Mutations in an antibody Fv against a YHS domain-containing protein

The binder, an antibody Fv, covers a largely helical surface of a YHS domain-containing protein. Its heavy chain lies over an aromatic patch and adjoining polar residues, while its light chain meets a stretch of charged and aliphatic side chains. All structures and binding effects are computed, and none has been measured.

Target sequence: MTGHFSLMTIILLFTSSALATEPLVYTGLRSNTALGGYDSVSYFESGQPAKGSAGHATEYNGATWRFANPENLARFKNDPQRYAPSYGGYCAWAVSQGYLAKGDPQHWAIRNERLYLNVNKSVHDQWLADPEGFILKANANWPRVLE

Starting binder: VH: EVQLVQSGAEVKKPGASVKVSCKASGYTFTDYNIYWVRQAPGQGLEWIGEIIILFDRTNFNEKFKSRATLTVDTSTSTAYLELSSLRSEDTAVYYCARGDHMAYWGQGTLVTVSS VL: DIQMTQSPSSLSASVGDRVTITCKASQNIEILVAWFQQKPGKAPKGLIYSASKLHSGVPSRFSGSGSGTDFTLTISSLQPEDFATYYCQQSLSTPWTFGQGTKVEIK

In silico complex, binder last:
């Protein structure tokens, strides 16, 4: 004669929580395209954003990256860590604050040979007043901010 | 010109709540964090928390988290600190400051908690 | 919480003196330190951020240095308006903690 299960129902409340993590690369809603389809190499090679095309694309870190020409595609494939934006293309200022927001391809900077994006002009201007300080704060939060 | 103008001094009894306002002007209110800092008489500075207005997020010093509420009214460019369950040790000058390394501070609001 | 310890707690100096105030962090905070000036009855005023960068409008006689755990605020030639209390503050990890302050008094 073993006991009634009513006294032991409390045991069933320990469900393992799946970790809900944000994607390593920002792609926006219902898209798997990194950087809004902009060519991440063009910032380094041409000094300005350029739209990529589906004809010049590759997969990296779970996202599709597009390039303006086959030369930039080849450069990225050879050294994706160099050319991919810091913090997966999320807003660098937001990561410094411990939060995630989109990175806008038009609000960008290169510092210490790394690409950074910000969500809008005003946030980007704040970030530019102290990029080294915000980078240090963001590095302390990345990649944990994804969790 | 950037200005942060705070509400006037308050006298409260223990157990009450206080709501301090901070009206901002001279810049785009929603693009900057607002920090709240207090200073008890003869003491140093203590960070209470911040509101990240752009993302509607708050961070608190754990000491205050259960009693402090930070809100904004974007239509009036005004930030608010509400502190509940007041104690005599909450007597202090309360400051707001803009989150660009606290370049701009409000003039301070004295809150006195006494029976 | 990261502790910030200032030295000295007070000092006396004359106009024209070089004044040095130190701040020690309880852990590595890189360059994420700011310095503030406060006069009696007034709100604090930002002087320096990210260890060495001057806020706009701050006189060049103020300078900051250091990284890691040890930081210094220097006033190269003390002026009458510089007699005040000075605070350091860390901004690596919340809560943003302040040093206990250093009062600079006229000799």
């Amino acid at each position: 004669m073993t006991g009634h299960f009513s006294l032991m129902t409390i045991i069933l409340l320990f469900t393992s929580s799946a970790l809900a993590t944000e994607p390593l690369v920002y792609t926006g809603l219902r898209s798997n395209t990194a950087l809004g389809g902009y060519d991440s190499v063009s910032y380094f090679e041409s000094g300005q954003p350029a739209k990529g095309s589906a004809g010049h694309a590759t997969e990296y870190n779970g996202a599709t990256w597009r390039f303006a020409n086959p030369e930039n595609l080849a450069r990225f494939k050879n050294d994706p860590q160099r050319y991919a934006p810091s913090y997966g293309g999320y807003c660098a200022w937001a990561v410094s604050q411990g939060y995630l927001a989109k990175g806008d391809p038009q609000h960008w900077a290169i510092r210490n040979e790394r690409l950074y994006l910000n969500v809008n002009k005003s946030v980007h201007d704040q970030w530019l007043a102290d990029p080294e300080g915000f980078i240090l704060k963001a590095n302390a939060n990345w990649p944990r901010v994804l969790e | 010109e950037v200005q942060l103008v705070q509400s006037g001094a308050e006298v409260k009894k223990p157990g009450a709540s206080v709501k301090v306002s901070c009206k901002a002007s001279g810049y785009t209110f929603t693009d900057y964090n607002i920090y709240w800092v207090r200073q008890a008489p003869g003491q140093g500075l203590e960070w209470i928390g911040e509101i990240i207005i752009l993302f509607d997020r708050t961070n608190f010093n754990e000491k205050f988290k259960s009693r402090a509420t930070l809100t904004v009214d974007t239509s009036t460019s005004t930030a608010y600190l509400e502190l509940s369950s007041l104690r005599s040790e909450d007597t202090a000058v309360y400051y707001c400051a803009r989150g660009d390394h606290m370049a701009y501070w409000g003039q301070g609001t004295l809150v006195t908690v006494s029976s | 919480d990261i502790q910030m310890t200032q030295s000295p707690s007070s000092l006396s100096a004359s106009v024209g003196d070089r004044v040095t105030i130190t701040c020690k962090a309880s852990q590595n905070i890189e360059i994420l330190v700011a310095w503030f000036q406060q006069k009696p009855g007034k709100a604090p005023k930002g002087l320096i951020y990210s260890a060495s960068k001057l806020h706009s409008g701050v006189p060049s006689r103020f300078s900051g240095s250091g990284s890691g755990t040890d930081f210094t605020l220097t006033i190269s030639s003390l002026q009458p308006e510089d007699f005040a209390t000075y605070y350091c503050q860390q901004s690596l990890s919340t809560p943003w903690t302040f040093g206990q302050g250093t009062k600079v008094e006229i000799k």

Binder residues carry the prefix H: (heavy) or L: (light), and unprefixed residues are the target's. Numbering is sequential along each chain. Each trial mutates the template, the best design so far, and is compared with it.

Trial 1 changes H:Asp31 to Ser, and the binder is predicted to perform like the template. Serine keeps this CDR-H1 residue's hydrogen bond to Ser122 and its backbone bond to Gln126, though packing against Ser122 is lost. The negative charge appears dispensable. The template is unchanged.

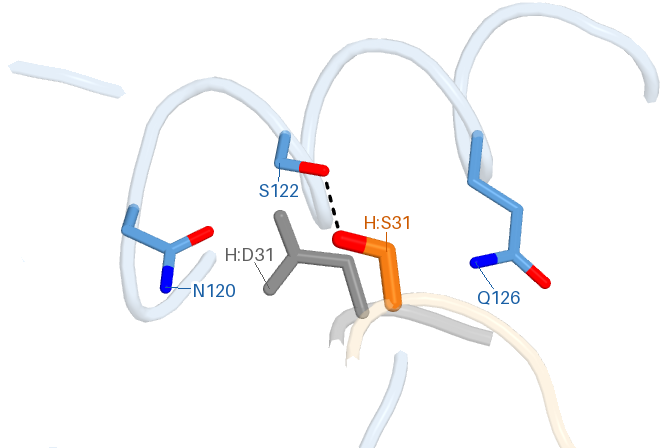
H:Asp31 to Ser near Asn120, Ser122 and Gln126, with the old side chain gray, the new one orange and target residues blue. The close-ups each come from a single predicted structure, whose polar contacts are dashed; the text counts only contacts that most of the models share.

Trial 2 introduces H:Tyr32 to His, H:His101 to Glu and L:Tyr49 to Glu, giving a far weaker predicted binder. In the template, H:Tyr32 rests on Gln126, H:His101 hydrogen-bonds to Asp130, and L:Tyr49 lies against Asp130 while bonding to the Ala129 backbone. The variant cannot be placed reliably. New carboxylates near Asp130 plausibly repel it, although no mutation is isolated, and all are dropped.

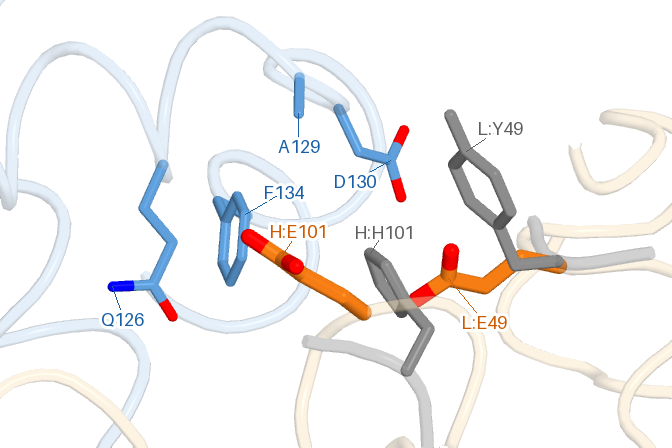
L:Tyr49 to Glu and H:His101 to Glu, with Gln126, Ala129 and Asp130.

In trial 3, the model says H:Ile52 to Phe greatly weakens the interface. This CDR-H2 isoleucine sits against Trp93 and Tyr99, and its replacement leaves the binding geometry uncertain. Both side chains are hydrophobic, so the likely difficulty is fitting a larger, rigid ring. Isoleucine stays.

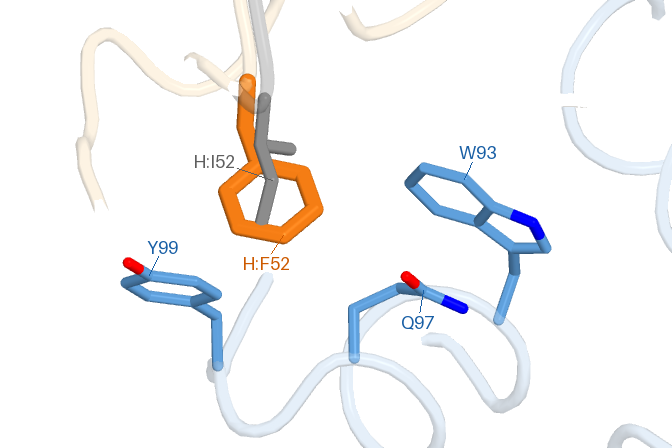
H:Ile52 to Phe beside Trp93, Gln97 and Tyr99.

With H:Asp31 to Val in trial 4, predicted binding goes up. Valine retains the packing against Ser122 and the backbone bond to Gln126 but gives up the hydrogen bond to Ser122, while H:Asn33 loses contact with Trp93. These losses do not explain the gain. The variant becomes the template.

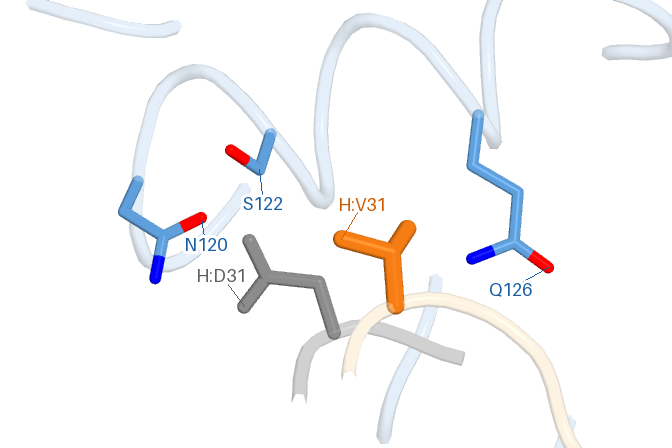
H:Asp31 to Val near Asn120, Ser122 and Gln126.

The binder bearing L:Leu32 to Trp, in trial 5, is predicted to fall far below the template. The CDR-L1 leucine nestles against Gly133, Leu136 and Lys137, where glycine's lack of a side chain allows a close approach to the helix. No dependable complex emerges with tryptophan, whose indole may fit this spot poorly. Leucine is retained.

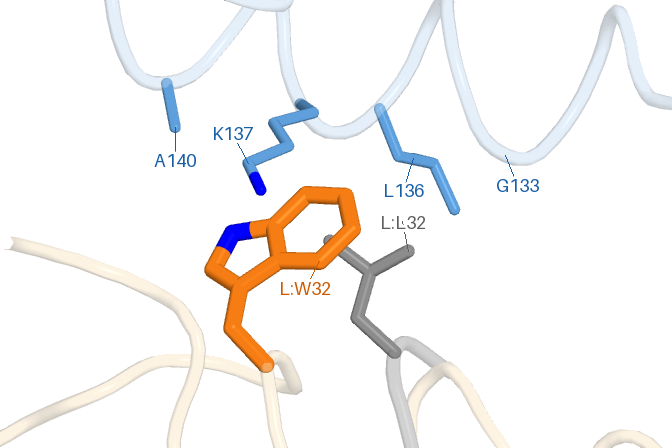
L:Leu32 to Trp, with Gly133, Leu136, Lys137 and Ala140.

Once trial 6 introduces H:Phe55 to Leu, L:Leu32 to Arg and L:Ser91 to Glu, the modelled binder becomes much weaker. H:Phe55 had covered Trp93, Ala94 and Ala101, L:Leu32 had met the helix around Leu136, and L:Ser91 had only grazed Lys137. The new contacts are unresolved. Removing an aromatic ring or placing charges against the helix could each be costly, and the set is discarded.

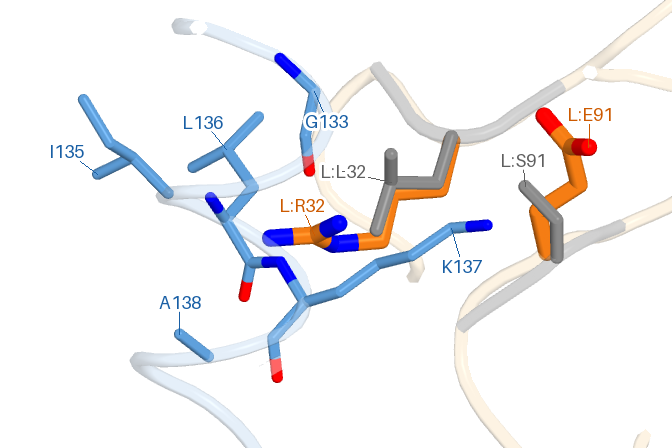
L:Leu32 to Arg and L:Ser91 to Glu, overlaid on the template's pose near Gly133, Leu136 and Lys137.

For trial 7, the model says H:Arg57 to Met leaves the interface about as strong. Either CDR-H2 side chain leans on Tyr99, suggesting that this contact uses arginine's long carbon chain more than its charge. The template keeps arginine.

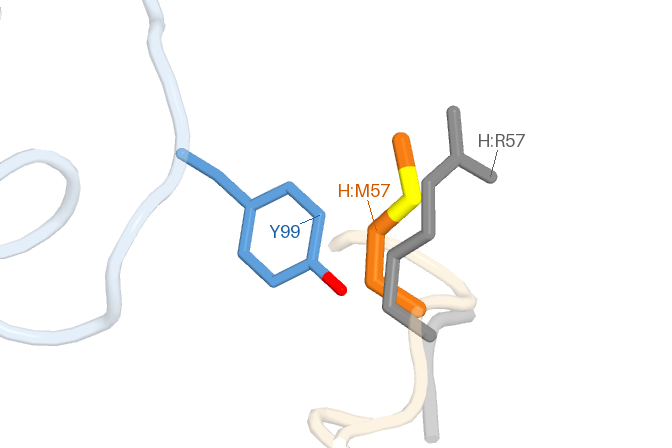
H:Arg57 to Met beside Tyr99.

Trial 8 combines H:Arg57 to Trp, L:Ile31 to Thr and L:Leu32 to Asp, and predicted binding drops sharply. In the template, H:Arg57 touches Tyr99 and both light-chain residues touch Leu136. The variant has no trustworthy placement. Making the light-chain pair polar may spoil hydrophobic packing, though tryptophan's bulk could also contribute. None is kept.

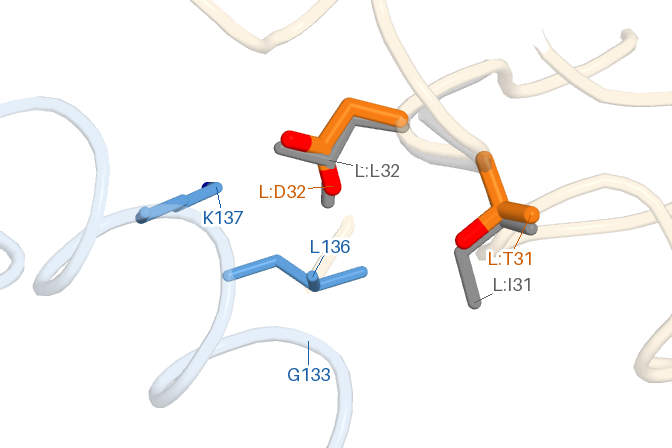
L:Leu32 to Asp and L:Ile31 to Thr, overlaid on the template's pose near Gly133, Leu136 and Lys137.

In trial 9, the binder bearing H:Val31 to Pro, H:Asn59 to Phe and L:Ser50 to Lys is predicted to underperform the template. Proline keeps the backbone bond to Gln126 but leaves Ser122. H:Phe59 trades a hydrogen bond to Tyr99 for packing against Gln97 and Gly98, and L:Lys50 replaces a hydrogen bond to Asp130 with salt bridges to Asp130 and Glu132. Elsewhere, H:Phe55 shifts from Ala94 and Ala101 to Tyr99 and Val119, and L:Leu32 loses Gly133. The new charge pairing apparently cannot offset the other changes, and the template stands.

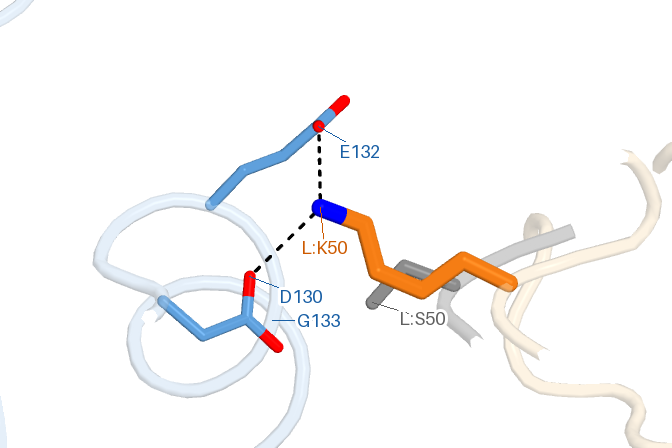
L:Ser50 to Lys, with Asp130, Glu132 and Gly133.

Once trial 10 changes L:Ile31 to Arg, the modelled binder is neither tighter nor weaker. Arginine only brushes Leu136, against which isoleucine packed. The packing of H:Val31 with Ser122 and of L:Tyr49 with Asp130 also lapses, as does the bond from L:Ser50 to Asp130. The position seems tolerant despite these losses, but isoleucine remains.

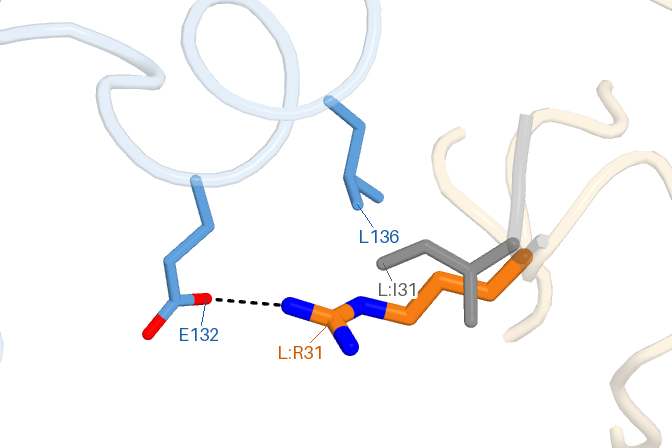
L:Ile31 to Arg near Glu132 and Leu136.

In trial 11, the model says L:Thr94 to Arg strengthens the interface. The CDR-L3 threonine has no lasting target contact, whereas the longer arginine hydrogen-bonds to the Gln97 backbone. H:Phe55 also gains packing against Tyr99. The benefit could come from these contacts or from removing threonine. L:Arg94 enters the template.

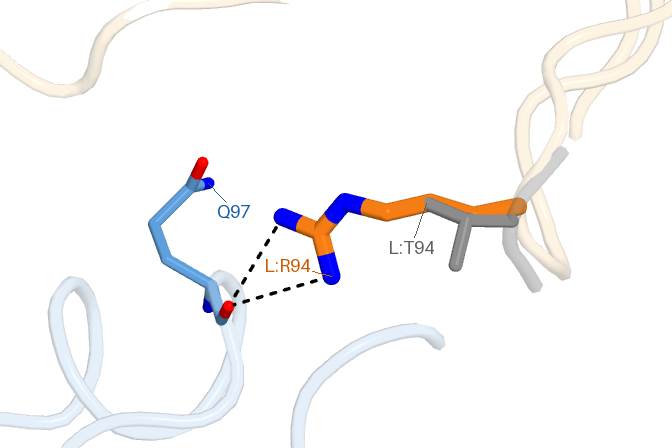
L:Thr94 to Arg beside Gln97.

With L:Ser50 to Gly in trial 12, predicted binding stays put. The CDR-L2 hydrogen bond to Asp130 disappears without replacement. It probably contributes little, perhaps because H:His101 and L:Lys53 also engage that carboxylate. Serine is kept.

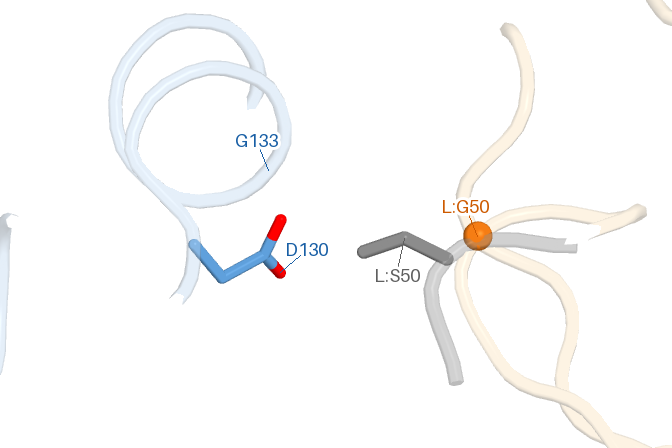
L:Ser50 to Gly near Asp130 and Gly133.

The binder bearing L:Leu32 to Arg alone, in trial 13, is predicted to do far worse than the template. No convincing arrangement replaces leucine's fit against Gly133, Leu136 and Lys137. This mutation could by itself account for trial 6. With the tryptophan and aspartate variants, it suggests a need for a nonpolar side chain of moderate size. Leucine stays.

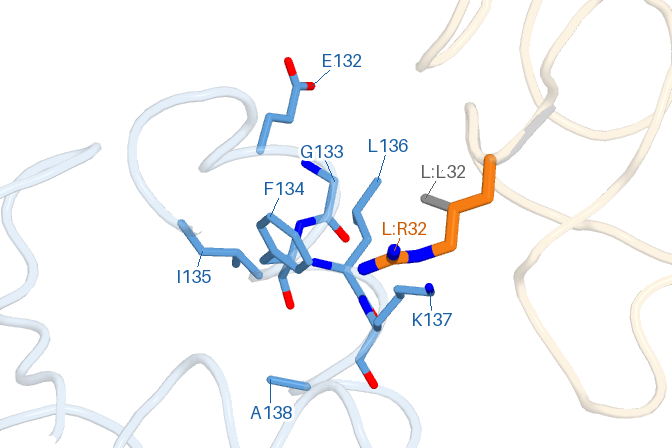
L:Leu32 to Arg, overlaid on the template's pose near Gly133, Leu136 and Lys137.

Once trial 14 introduces H:Val31 to Asp, H:Asn33 to Leu and H:Ile53 to Lys, the binder is predicted to become much tighter. The restored aspartate hydrogen-bonds to Asn120 as well as Ser122. H:Leu33 exchanges a hydrogen bond to Gln97 for packing against Trp93, while neither H:Ile53 nor H:Lys53 touches the target consistently. H:Phe55 gains Val119 and loses Ala94, H:Leu54 loses Trp93, and L:Ser91 forms a backbone hydrogen bond to Lys137. Leucine against the indole is a plausible source of the gain, but the individual effects are not separated. All three are carried forward.

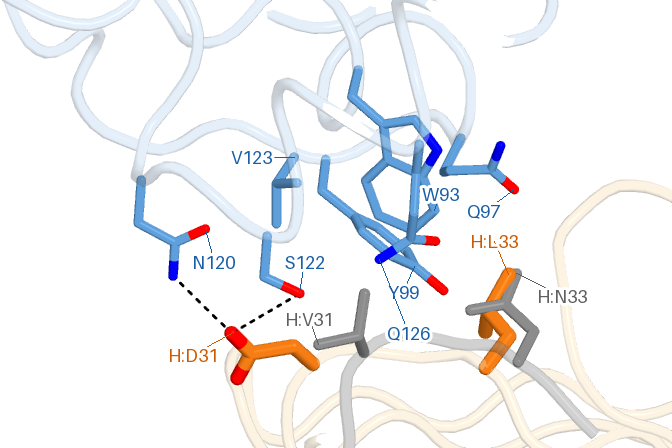
H:Val31 to Asp and H:Asn33 to Leu, with Trp93, Gln97, Asn120 and Ser122.

For trial 15, the model says L:Arg94 to Ser leaves the interface's strength about the same. The bond to the Gln97 backbone vanishes, and Tyr99 loses its contacts with H:Ile52 and H:Asn59 but gains a hydrogen bond with H:Glu50. H:Phe55 regains Ala94. Either this rearrangement compensates or arginine's bond matters little here. The template keeps arginine.

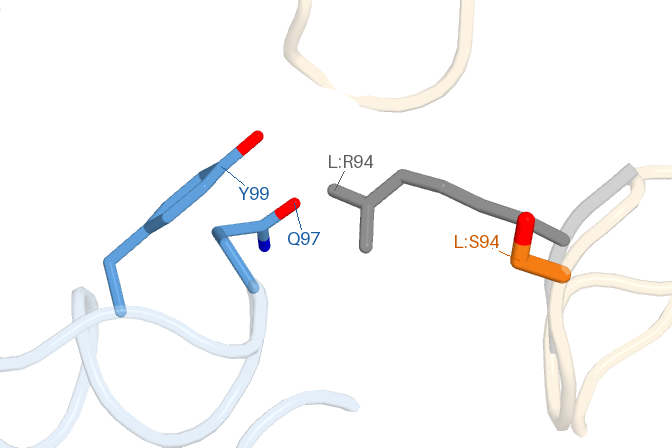
L:Arg94 to Ser near Gln97 and Tyr99.

The best design is that of trial 14, which differs from the start by H:Asn33 to Leu, H:Ile53 to Lys and L:Thr94 to Arg. Its predicted binding is far better than the starting binder's, and its interface is modelled with confidence.

Final binder: VH: EVQLVQSGAEVKKPGASVKVSCKASGYTFTDYLIYWVRQAPGQGLEWIGEIIKLFDRTNFNEKFKSRATLTVDTSTSTAYLELSSLRSEDTAVYYCARGDHMAYWGQGTLVTVSS VL: DIQMTQSPSSLSASVGDRVTITCKASQNIEILVAWFQQKPGKAPKGLIYSASKLHSGVPSRFSGSGSGTDFTLTISSLQPEDFATYYCQQSLSRPWTFGQGTKVEIK

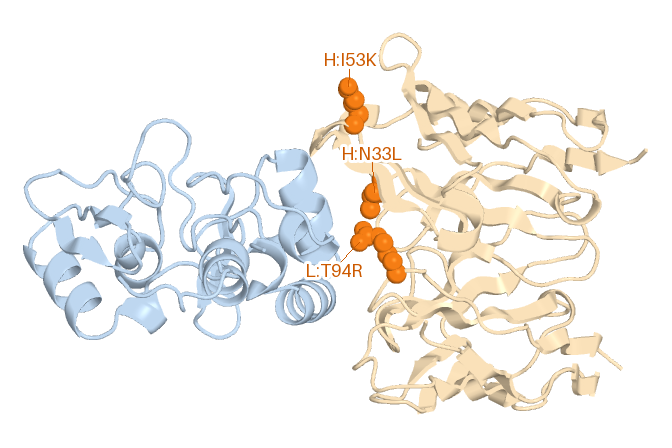
The final complex, with the target pale blue, the binder pale orange and side chains that differ from the start as orange spheres.

The predictions favor closely fitted hydrophobic side chains on two parts of this target. H:Leu33, H:Ile52 and H:Phe55 cover the patch around Trp93 and Tyr99, and L:Leu32 meets the helix at Gly133, Leu136 and Lys137. H:Ile52 and L:Leu32 have the clearest support, and both appear to need medium-sized aliphatic residues. Around Asp130 and Glu132, the favored design offers hydrogen-bond donors and positive charge through H:His101, L:Tyr49 and L:Lys53, while H:Asp31 and H:Tyr32 engage the polar surface around Ser122 and Gln126.

There is more latitude at H:Asp31, H:Arg57, L:Ile31 and L:Ser50, and L:Arg94, though preferred to threonine, can give way to serine. The predictions disfavor phenylalanine in place of H:Ile52, bulky or charged replacements for L:Leu32 and, less certainly, acidic side chains facing Asp130.